User: How can an antibody grip a site where exposed hydrophobic side chains sit among charged ones? The target is a cytosolic fatty-acid binding proteins domain-containing protein from the DPANN group, possibly just one domain of it.

Target sequence: MIYIIDSYAWVEYFLGSKKGEILKKLFLDSQNRFLTVECCLAEIKGWTLKNNQNFDEILKIIRANSTIMKIEEKDWISAAEHRFTQRKTQSDFGLIDAVLLTKQQALQCLIISRDKHFRGLKNVVFMG

Starting Fv: VH: EVTLKESGPALVKPTQTLTLTCTFSGFGGSPSDIHIGWIRQPPGKALEWLANILRFNVKMYNPSLKNRLTISKDTSKNQVVLTMTNMDPVDTATYYCARLVLHFGDVWGQGTMVTVSS VL: DIQMTQSPSSLSASVGDRVTITCLASEDVDDDLAWYQQKPGKAPKLLIYAADKLQSGVPSRFSGSGSGTDYTLTISSLQPEDFATYYCQQVEEFPHTFGGGTKVEIK

Modelled complex:
Amino acid sequence: MIYIIDSYAWVEYFLGSKKGEILKKLFLDSQNRFLTVECCLAEIKGWTLKNNQNFDEILKIIRANSTIMKIEEKDWISAAEHRFTQRKTQSDFGLIDAVLLTKQQALQCLIISRDKHFRGLKNVVFMG
Amino acid sequence: EVTLKESGPALVKPTQTLTLTCTFSGFGGSPSDIHIGWIRQPPGKALEWLANILRFNVKMYNPSLKNRLTISKDTSKNQVVLTMTNMDPVDTATYYCARLVLHFGDVWGQGTMVTVSS
Amino acid sequence: DIQMTQSPSSLSASVGDRVTITCLASEDVDDDLAWYQQKPGKAPKLLIYAADKLQSGVPSRFSGSGSGTDYTLTISSLQPEDFATYYCQQVEEFPHTFGGGTKVEIK
Repeated sequence: MIYIIDSYAWVEYFLGSKKGEILKKLFLDSQNRFLTVECCLAEIKGWTLKNNQNFDEILKIIRANSTIMKIEEKDWISAAEHRFTQRKTQSDFGLIDAVLLTKQQALQCLIISRDKHFRGLKNVVFMG
Repeated sequence: EVTLKESGPALVKPTQTLTLTCTFSGFGGSPSDIHIGWIRQPPGKALEWLANILRFNVKMYNPSLKNRLTISKDTSKNQVVLTMTNMDPVDTATYYCARLVLHFGDVWGQGTMVTVSS
Repeated sequence: DIQMTQSPSSLSASVGDRVTITCLASEDVDDDLAWYQQKPGKAPKLLIYAADKLQSGVPSRFSGSGSGTDYTLTISSLQPEDFATYYCQQVEEFPHTFGGGTKVEIK
């Protein structure tokens, strides 16, 4: 299975929380592959700044366990359409969340997240 | 199996820096993967969480003490070190280290009493 | 911060009594709650984790229950070795806060 890991899922994993155990178990299966969208690195850096963590050490773990996926101009444009659609039922649906949906649909893969915006969406492993 | 022992000074003067060491043994995994927390207990009072150090060198501090605490791991010595700056008599307590599993302290050291007095 | 309020702060009981200790969280802690036993001069000992799961080696007379903000430790038949102070702790959110403790004394 191919999984896109969002920033909140990474944070739960680093914190060693009950929710983060879901991701830990998925890493143990060598048949699984993991992706991190590059804009999530900015969100994770933000978390490290707020919590006095060493981002360079965190980034090494992200790179060791996933492939950093670039966001192209076409992905940002498509994300605007996904965001518009999702905001019909979730008025606070963000642009980064929409980029994750865009990549998930383009790659026909799963998203791992604890973000409430993904609860109940297709092909989401919700950490709830 | 897993055992923990705290070490450090029994007496510290006000304004000095306290350094406590938690030595662990019997941990079956890599020493870098152990999760250790520090908790203190003033005489006759409740337990207070101080800091955790997790795998990947992830650290969390009690916000009320954030600027005074530093936690680190020396995996070559099977040790976790806590430093606490600017000690005050209200910091007089028994200090414990504990091995954490999903943040629960499932194994504790015996504790070390630290008195802060002139 | 999530505040943990334990009640009662102390109680007196006889061997064989059923003892109930409560812990009220200021916010939902999603069963991320532990109960510890502490005897004088000793370190705390984990009894219950994840609200209702018995730690290995702990007698079955100890049980945990509750959900959300309200949690309970029950000792079904108090034994002489159970006279101690009991603490709850939430681990849902940093800082991982403890309750004020409940001292169980011999009557």

Reply: It has to cover the greasy surface without stripping water from unpaired charges. Initially, CDR-H2 lies against the target's Tyr13, Phe14, Leu15 and Ile61, while VL carboxylates meet its Lys18 and Lys19. Numbering is sequential along each chain, and residues without a VH or VL label are the target's. Every structure and outcome here is a computed estimate, plausible but unmeasured.

User: VH Leu102, in CDR-H3, rests against Glu21. What does threonine in its place do?

Reply: This candidate ranks better and becomes the parent sequence, the basis for further swaps. Threonine touches Ser17 and Lys18 as well as Glu21, so a compact, partly polar side chain probably suits this polar stretch. Elsewhere, VH Arg55 gains contact with Phe14 and a salt bridge to Glu21, while VL Asp30 loses its bridge to Lys18.

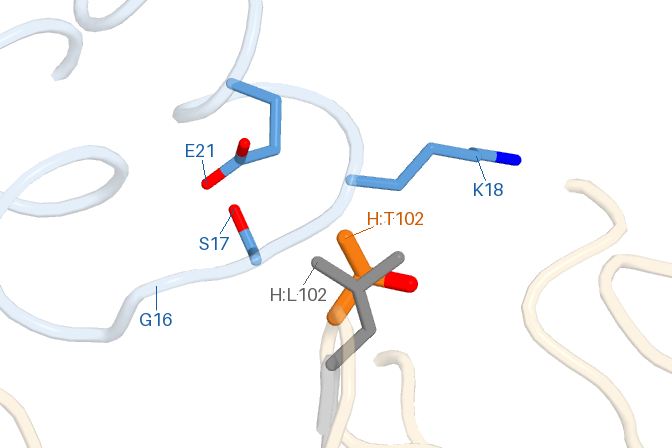
Threonine (orange) in place of VH Leu102 (gray), with target Gly16, Ser17, Lys18 and Glu21 (blue). Here and below, any dashes link polar atoms that lie close in one sampled model; some don't hold up in repeat predictions, and the text doesn't count them.

User: And asparagine in place of that VH Thr102, against Ser17, Lys18 and Glu21?

Reply: The modelled interaction gets weaker, so threonine stays. Asparagine hydrogen-bonds to Glu21 and the Gly16 backbone, while VH Arg55 lets go of Phe14 and Glu21. The new bonds may not repay the cost of dehydrating an amide.

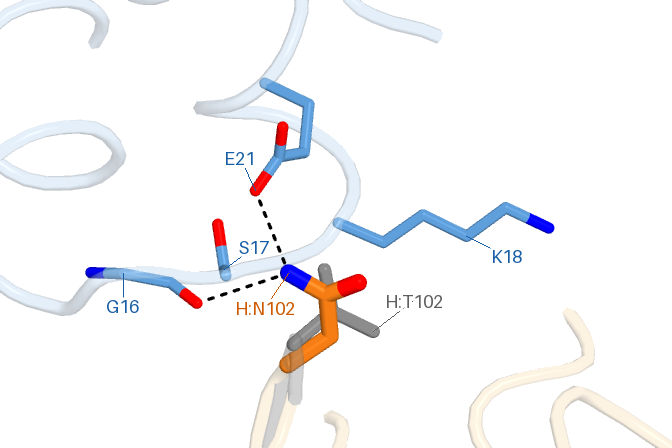
Asparagine in place of VH Thr102, with target Gly16, Ser17, Lys18 and Glu21.

User: VH Arg55, in CDR-H2, touches Tyr13 and Phe14, bonds to the Tyr13 backbone and pairs with Glu21, but sits near the positive Lys24. What about glutamate in its place?

Reply: It ranks about the same, and arginine is kept. Glutamate gives up those contacts for a salt bridge with Lys24, apparently an even trade.

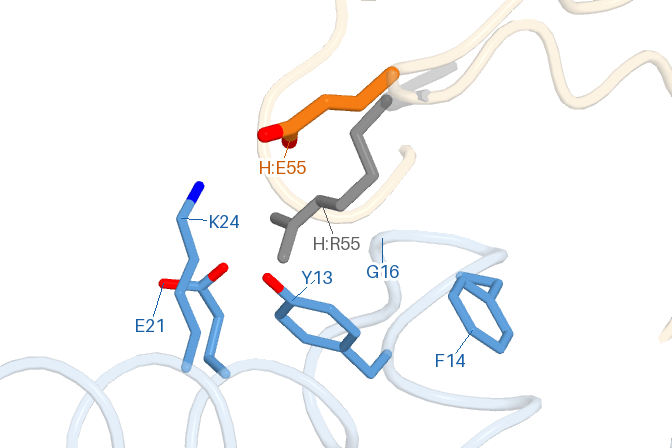
Glutamate in place of VH Arg55, with target Tyr13, Phe14, Glu21 and Lys24.

User: In the same loop, VH Lys59 hydrogen-bonds through its backbone to Gln53. How does histidine in its place fare?

Reply: The prediction hardly moves, so lysine remains. Histidine keeps that bond, leans on Gln53 and bonds to the Asn52 backbone, while VH Arg55 parts from Phe14 and Glu21. The main chain may be what counts here.

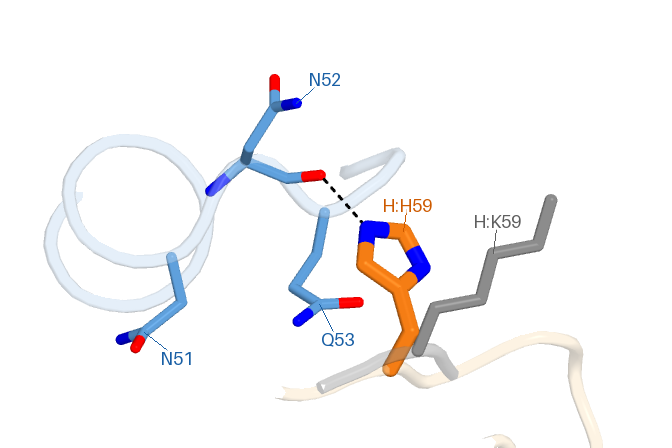
Histidine in place of VH Lys59, with target Asn51, Asn52 and Gln53.

User: What about isoleucine in place of VH Arg55, which reaches Tyr13, Phe14 and Glu21?

Reply: That swap comes out behind in the prediction and is dropped. Isoleucine only grazes Phe14. Since arginine and glutamate fare alike, this position seems to prefer a side chain able to pair with a nearby charge, whether Glu21 or Lys24.

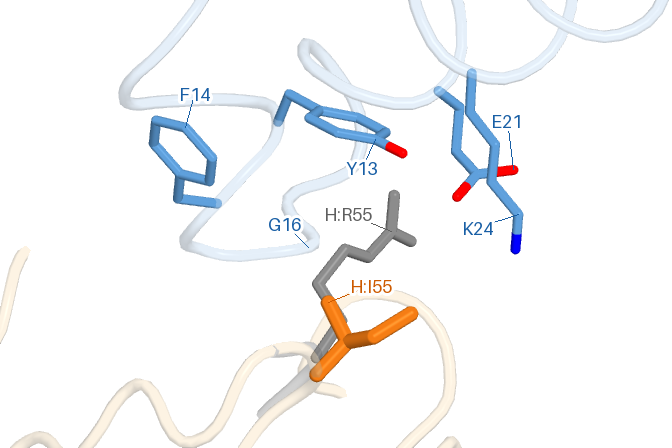
Isoleucine in place of VH Arg55, with target Tyr13, Phe14, Glu21 and Lys24.

User: VL Glu92, in CDR-L3, forms salt bridges with Lys19 and Arg114. What happens with tryptophan in its place?

Reply: It is disfavored by the calculation, and glutamate stays. The indole lies against Lys19 without pairing its charge. VL Asp32 also loses its bridge to Lys19, and VH Arg55 its hold on Phe14 and Glu21. A bulky hydrophobic ring probably fits poorly in this charged patch.

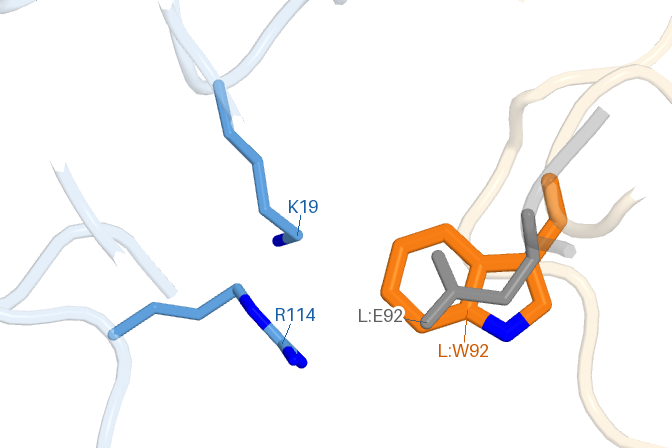
Tryptophan in place of VL Glu92, with target Lys19 and Arg114.

User: VL Asp32, in CDR-L1, pairs with Lys18 and Lys19. What does asparagine in its place do?

Reply: The candidate ranks worse and is set aside. Asparagine merely brushes Lys18, and VH Arg55 again leaves Phe14 and Glu21. The amide is nearly the same size as aspartate, which points to the missing charge as the cause.

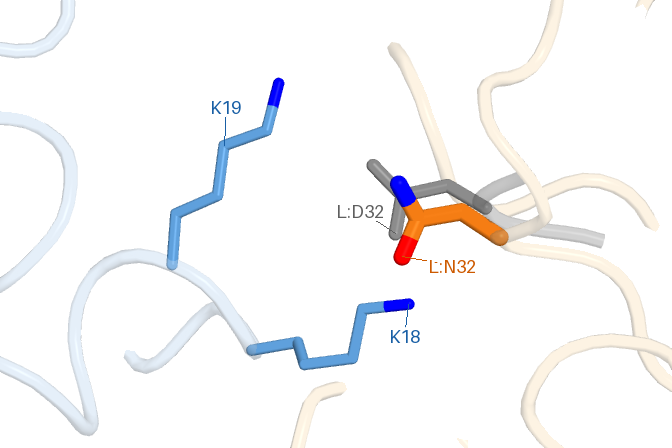
Asparagine in place of VL Asp32, with target Lys18 and Lys19.

User: VH Phe56, in CDR-H2, nestles against Tyr13, Phe14 and Ile61. How about tyrosine in its place?

Reply: The two are about level by the score, so phenylalanine is retained. Tyrosine preserves the packing and adds a hydrogen bond to Tyr13, suggesting that the ring does the work and the hydroxyl is simply tolerated.

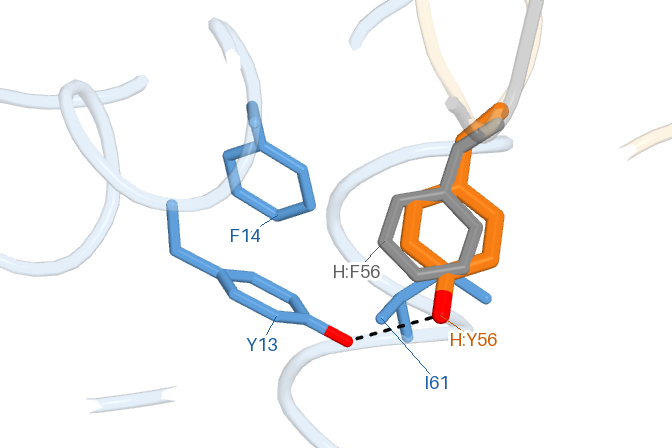
Tyrosine in place of VH Phe56, with target Tyr13, Phe14 and Ile61.

User: And methionine in place of VH Phe56, on that same hydrophobic patch?

Reply: It ranks far worse and is discarded. The prediction cannot place the antibody reliably, so there are no new contacts to read. Presumably a flexible hydrophobic chain cannot stand in for a flat, rigid ring.

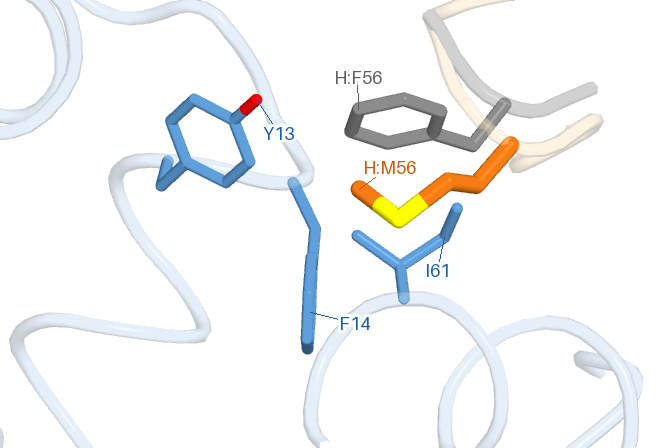
Methionine in place of VH Phe56, with target Tyr13, Phe14 and Ile61.

User: What about aspartate in place of VH Phe56, facing Tyr13, Phe14 and Ile61?

Reply: This candidate is far inferior by the score, so the ring stays. Again no trustworthy binding arrangement emerges. The likely trouble is losing the aromatic surface while bringing a charge up to nonpolar side chains.

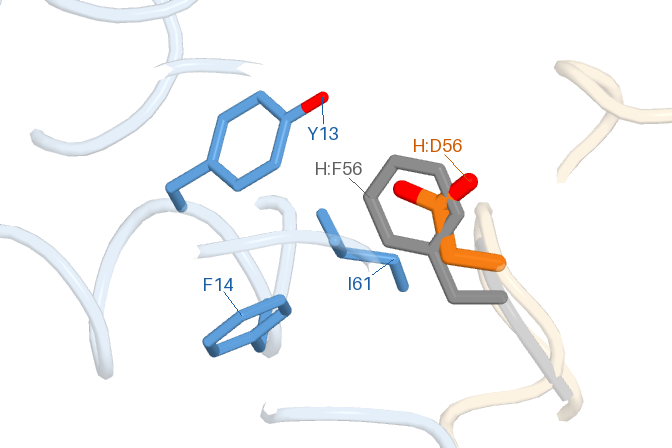
Aspartate in place of VH Phe56, with target Tyr13, Phe14 and Ile61.

User: VH His35, in CDR-H1, makes glancing contact with Gly16. What does glutamine in its place do?

Reply: It comes out ahead in the prediction and joins the parent sequence. Glutamine touches Gly16 just as lightly. VH Val58 settles against Phe14, while VH Arg55 loses its packing against Tyr13 and Phe14 and its bridge to Glu21. These contacts don't clearly explain the gain, but they caution against blaming earlier setbacks on that arginine's shifts alone.

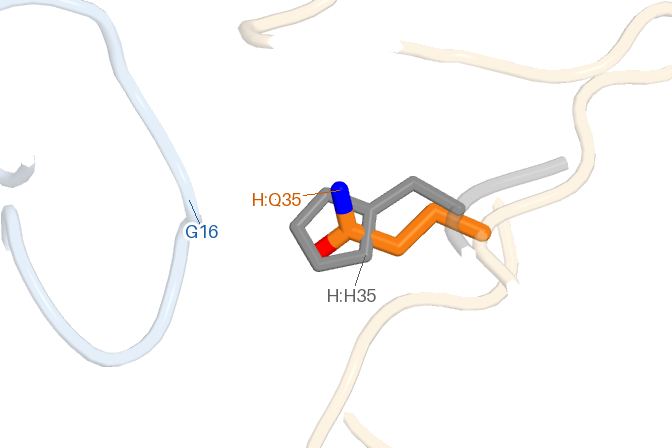
Glutamine in place of VH His35, with target Gly16.

User: VH His103, in CDR-H3, hydrogen-bonds to the Leu15 backbone and lies against Leu15 and Ser17. How does asparagine in its place fare?

Reply: The modelled interaction gets stronger, and the swap is carried forward. Asparagine keeps the hydrogen bond but sheds the packing. Perhaps the smaller side chain makes that bond with less crowding.

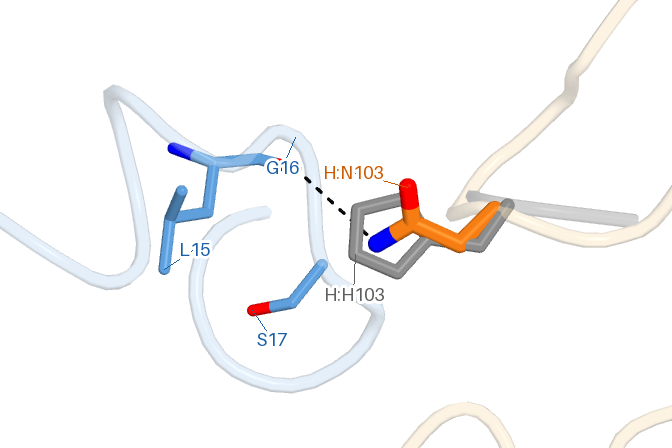
Asparagine in place of VH His103, with target Leu15, Gly16 and Ser17.

User: What about lysine in place of VL Glu92, the partner of Lys19 and Arg114?

Reply: The ranking is essentially unchanged, and glutamate is kept. Lysine makes no lasting contact with the target, and VL Asp32 loses its bridge to Lys19. These bridges therefore look dispensable, at least in this parent sequence, and tryptophan's penalty more likely reflects its bulk or greasiness.

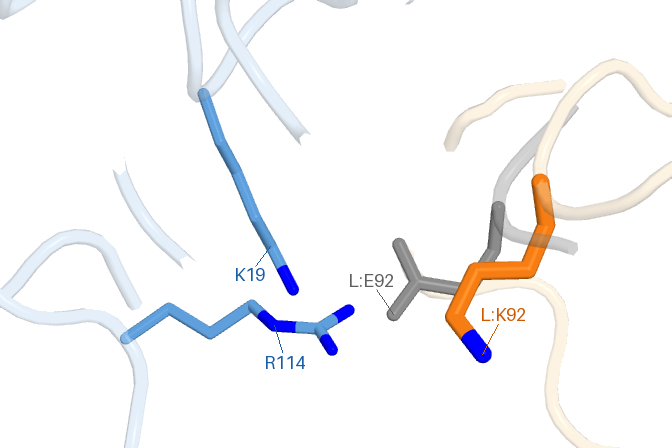
Lysine in place of VL Glu92, with target Lys19 and Arg114.

User: And arginine in place of VH Lys59, whose backbone bonds to Gln53?

Reply: The calculation favors neither, so lysine stays. Arginine makes the same backbone bond, as histidine does, consistent with the side chain mattering little.

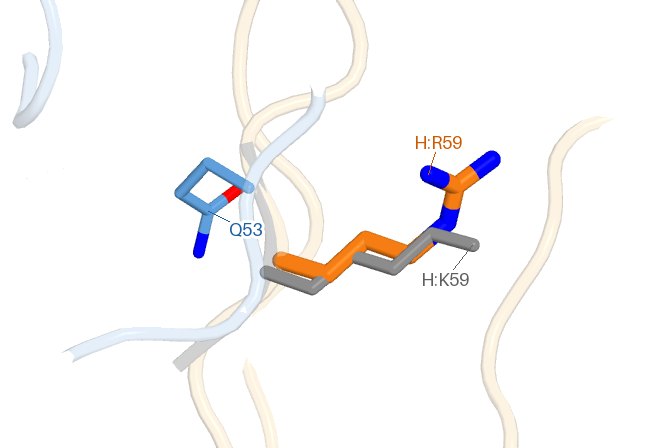
Arginine in place of VH Lys59, with target Gln53.

User: What happens with arginine in place of VL Asp32, which bridges to Lys18 and Lys19?

Reply: It comes out far behind in the prediction, and aspartate remains. Arginine finds a salt bridge with Glu12, but presses against Lys19 and sits near Arg114. Repulsion on top of the lost lysine pairing would explain a heavier penalty than neutral asparagine's.

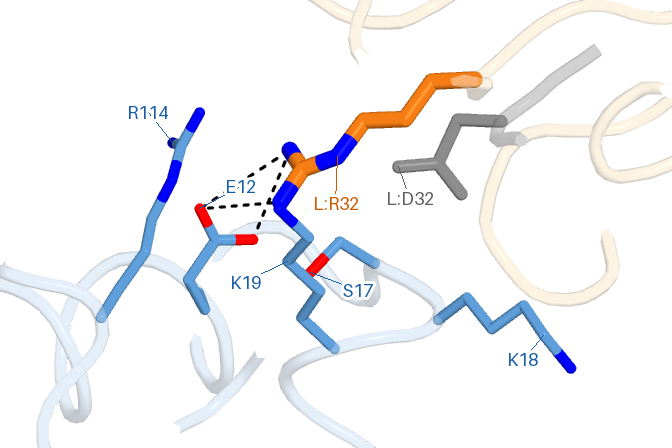
Arginine in place of VL Asp32, with target Glu12, Lys18, Lys19 and Arg114.

User: Which design is best overall?

Reply: It has glutamine in place of VH His35, threonine in place of VH Leu102 and asparagine in place of VH His103. It ranks far better than the start, and its interface is predicted with confidence.

Final Fv: VH: EVTLKESGPALVKPTQTLTLTCTFSGFGGSPSDIQIGWIRQPPGKALEWLANILRFNVKMYNPSLKNRLTISKDTSKNQVVLTMTNMDPVDTATYYCARLVTNFGDVWGQGTMVTVSS VL: DIQMTQSPSSLSASVGDRVTITCLASEDVDDDLAWYQQKPGKAPKLLIYAADKLQSGVPSRFSGSGSGTDYTLTISSLQPEDFATYYCQQVEEFPHTFGGGTKVEIK

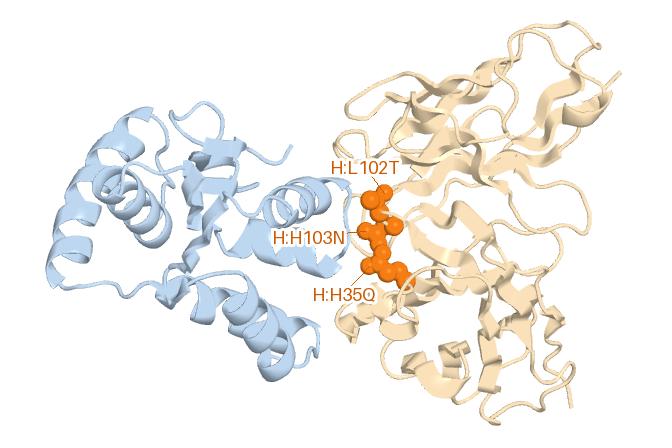
The whole complex, with the target pale blue, the binder pale orange and the changed side chains as orange spheres.

User: So what does this target want from a binder?

Reply: The predictions favor an aromatic ring, phenylalanine or tyrosine, at VH position 56 against Tyr13, Phe14 and Ile61, and a negative charge at VL position 32 facing Lys18 and Lys19. These appear to carry the interface. In CDR-H3 they favor compact polar residues: threonine at VH 102 beside Ser17, Lys18 and Glu21, and asparagine at VH 103 bonding to the Leu15 backbone. Glutamine is preferred at VH 35, for unclear reasons.

Either charge is tolerated at VH 55 and VL 92, and lysine, histidine or arginine at VH 59. The calculation disfavors isoleucine at VH 55, tryptophan at VL 92, asparagine at VH 102 or VL 32, and above all removing the ring at VH 56 or putting a positive charge at VL 32.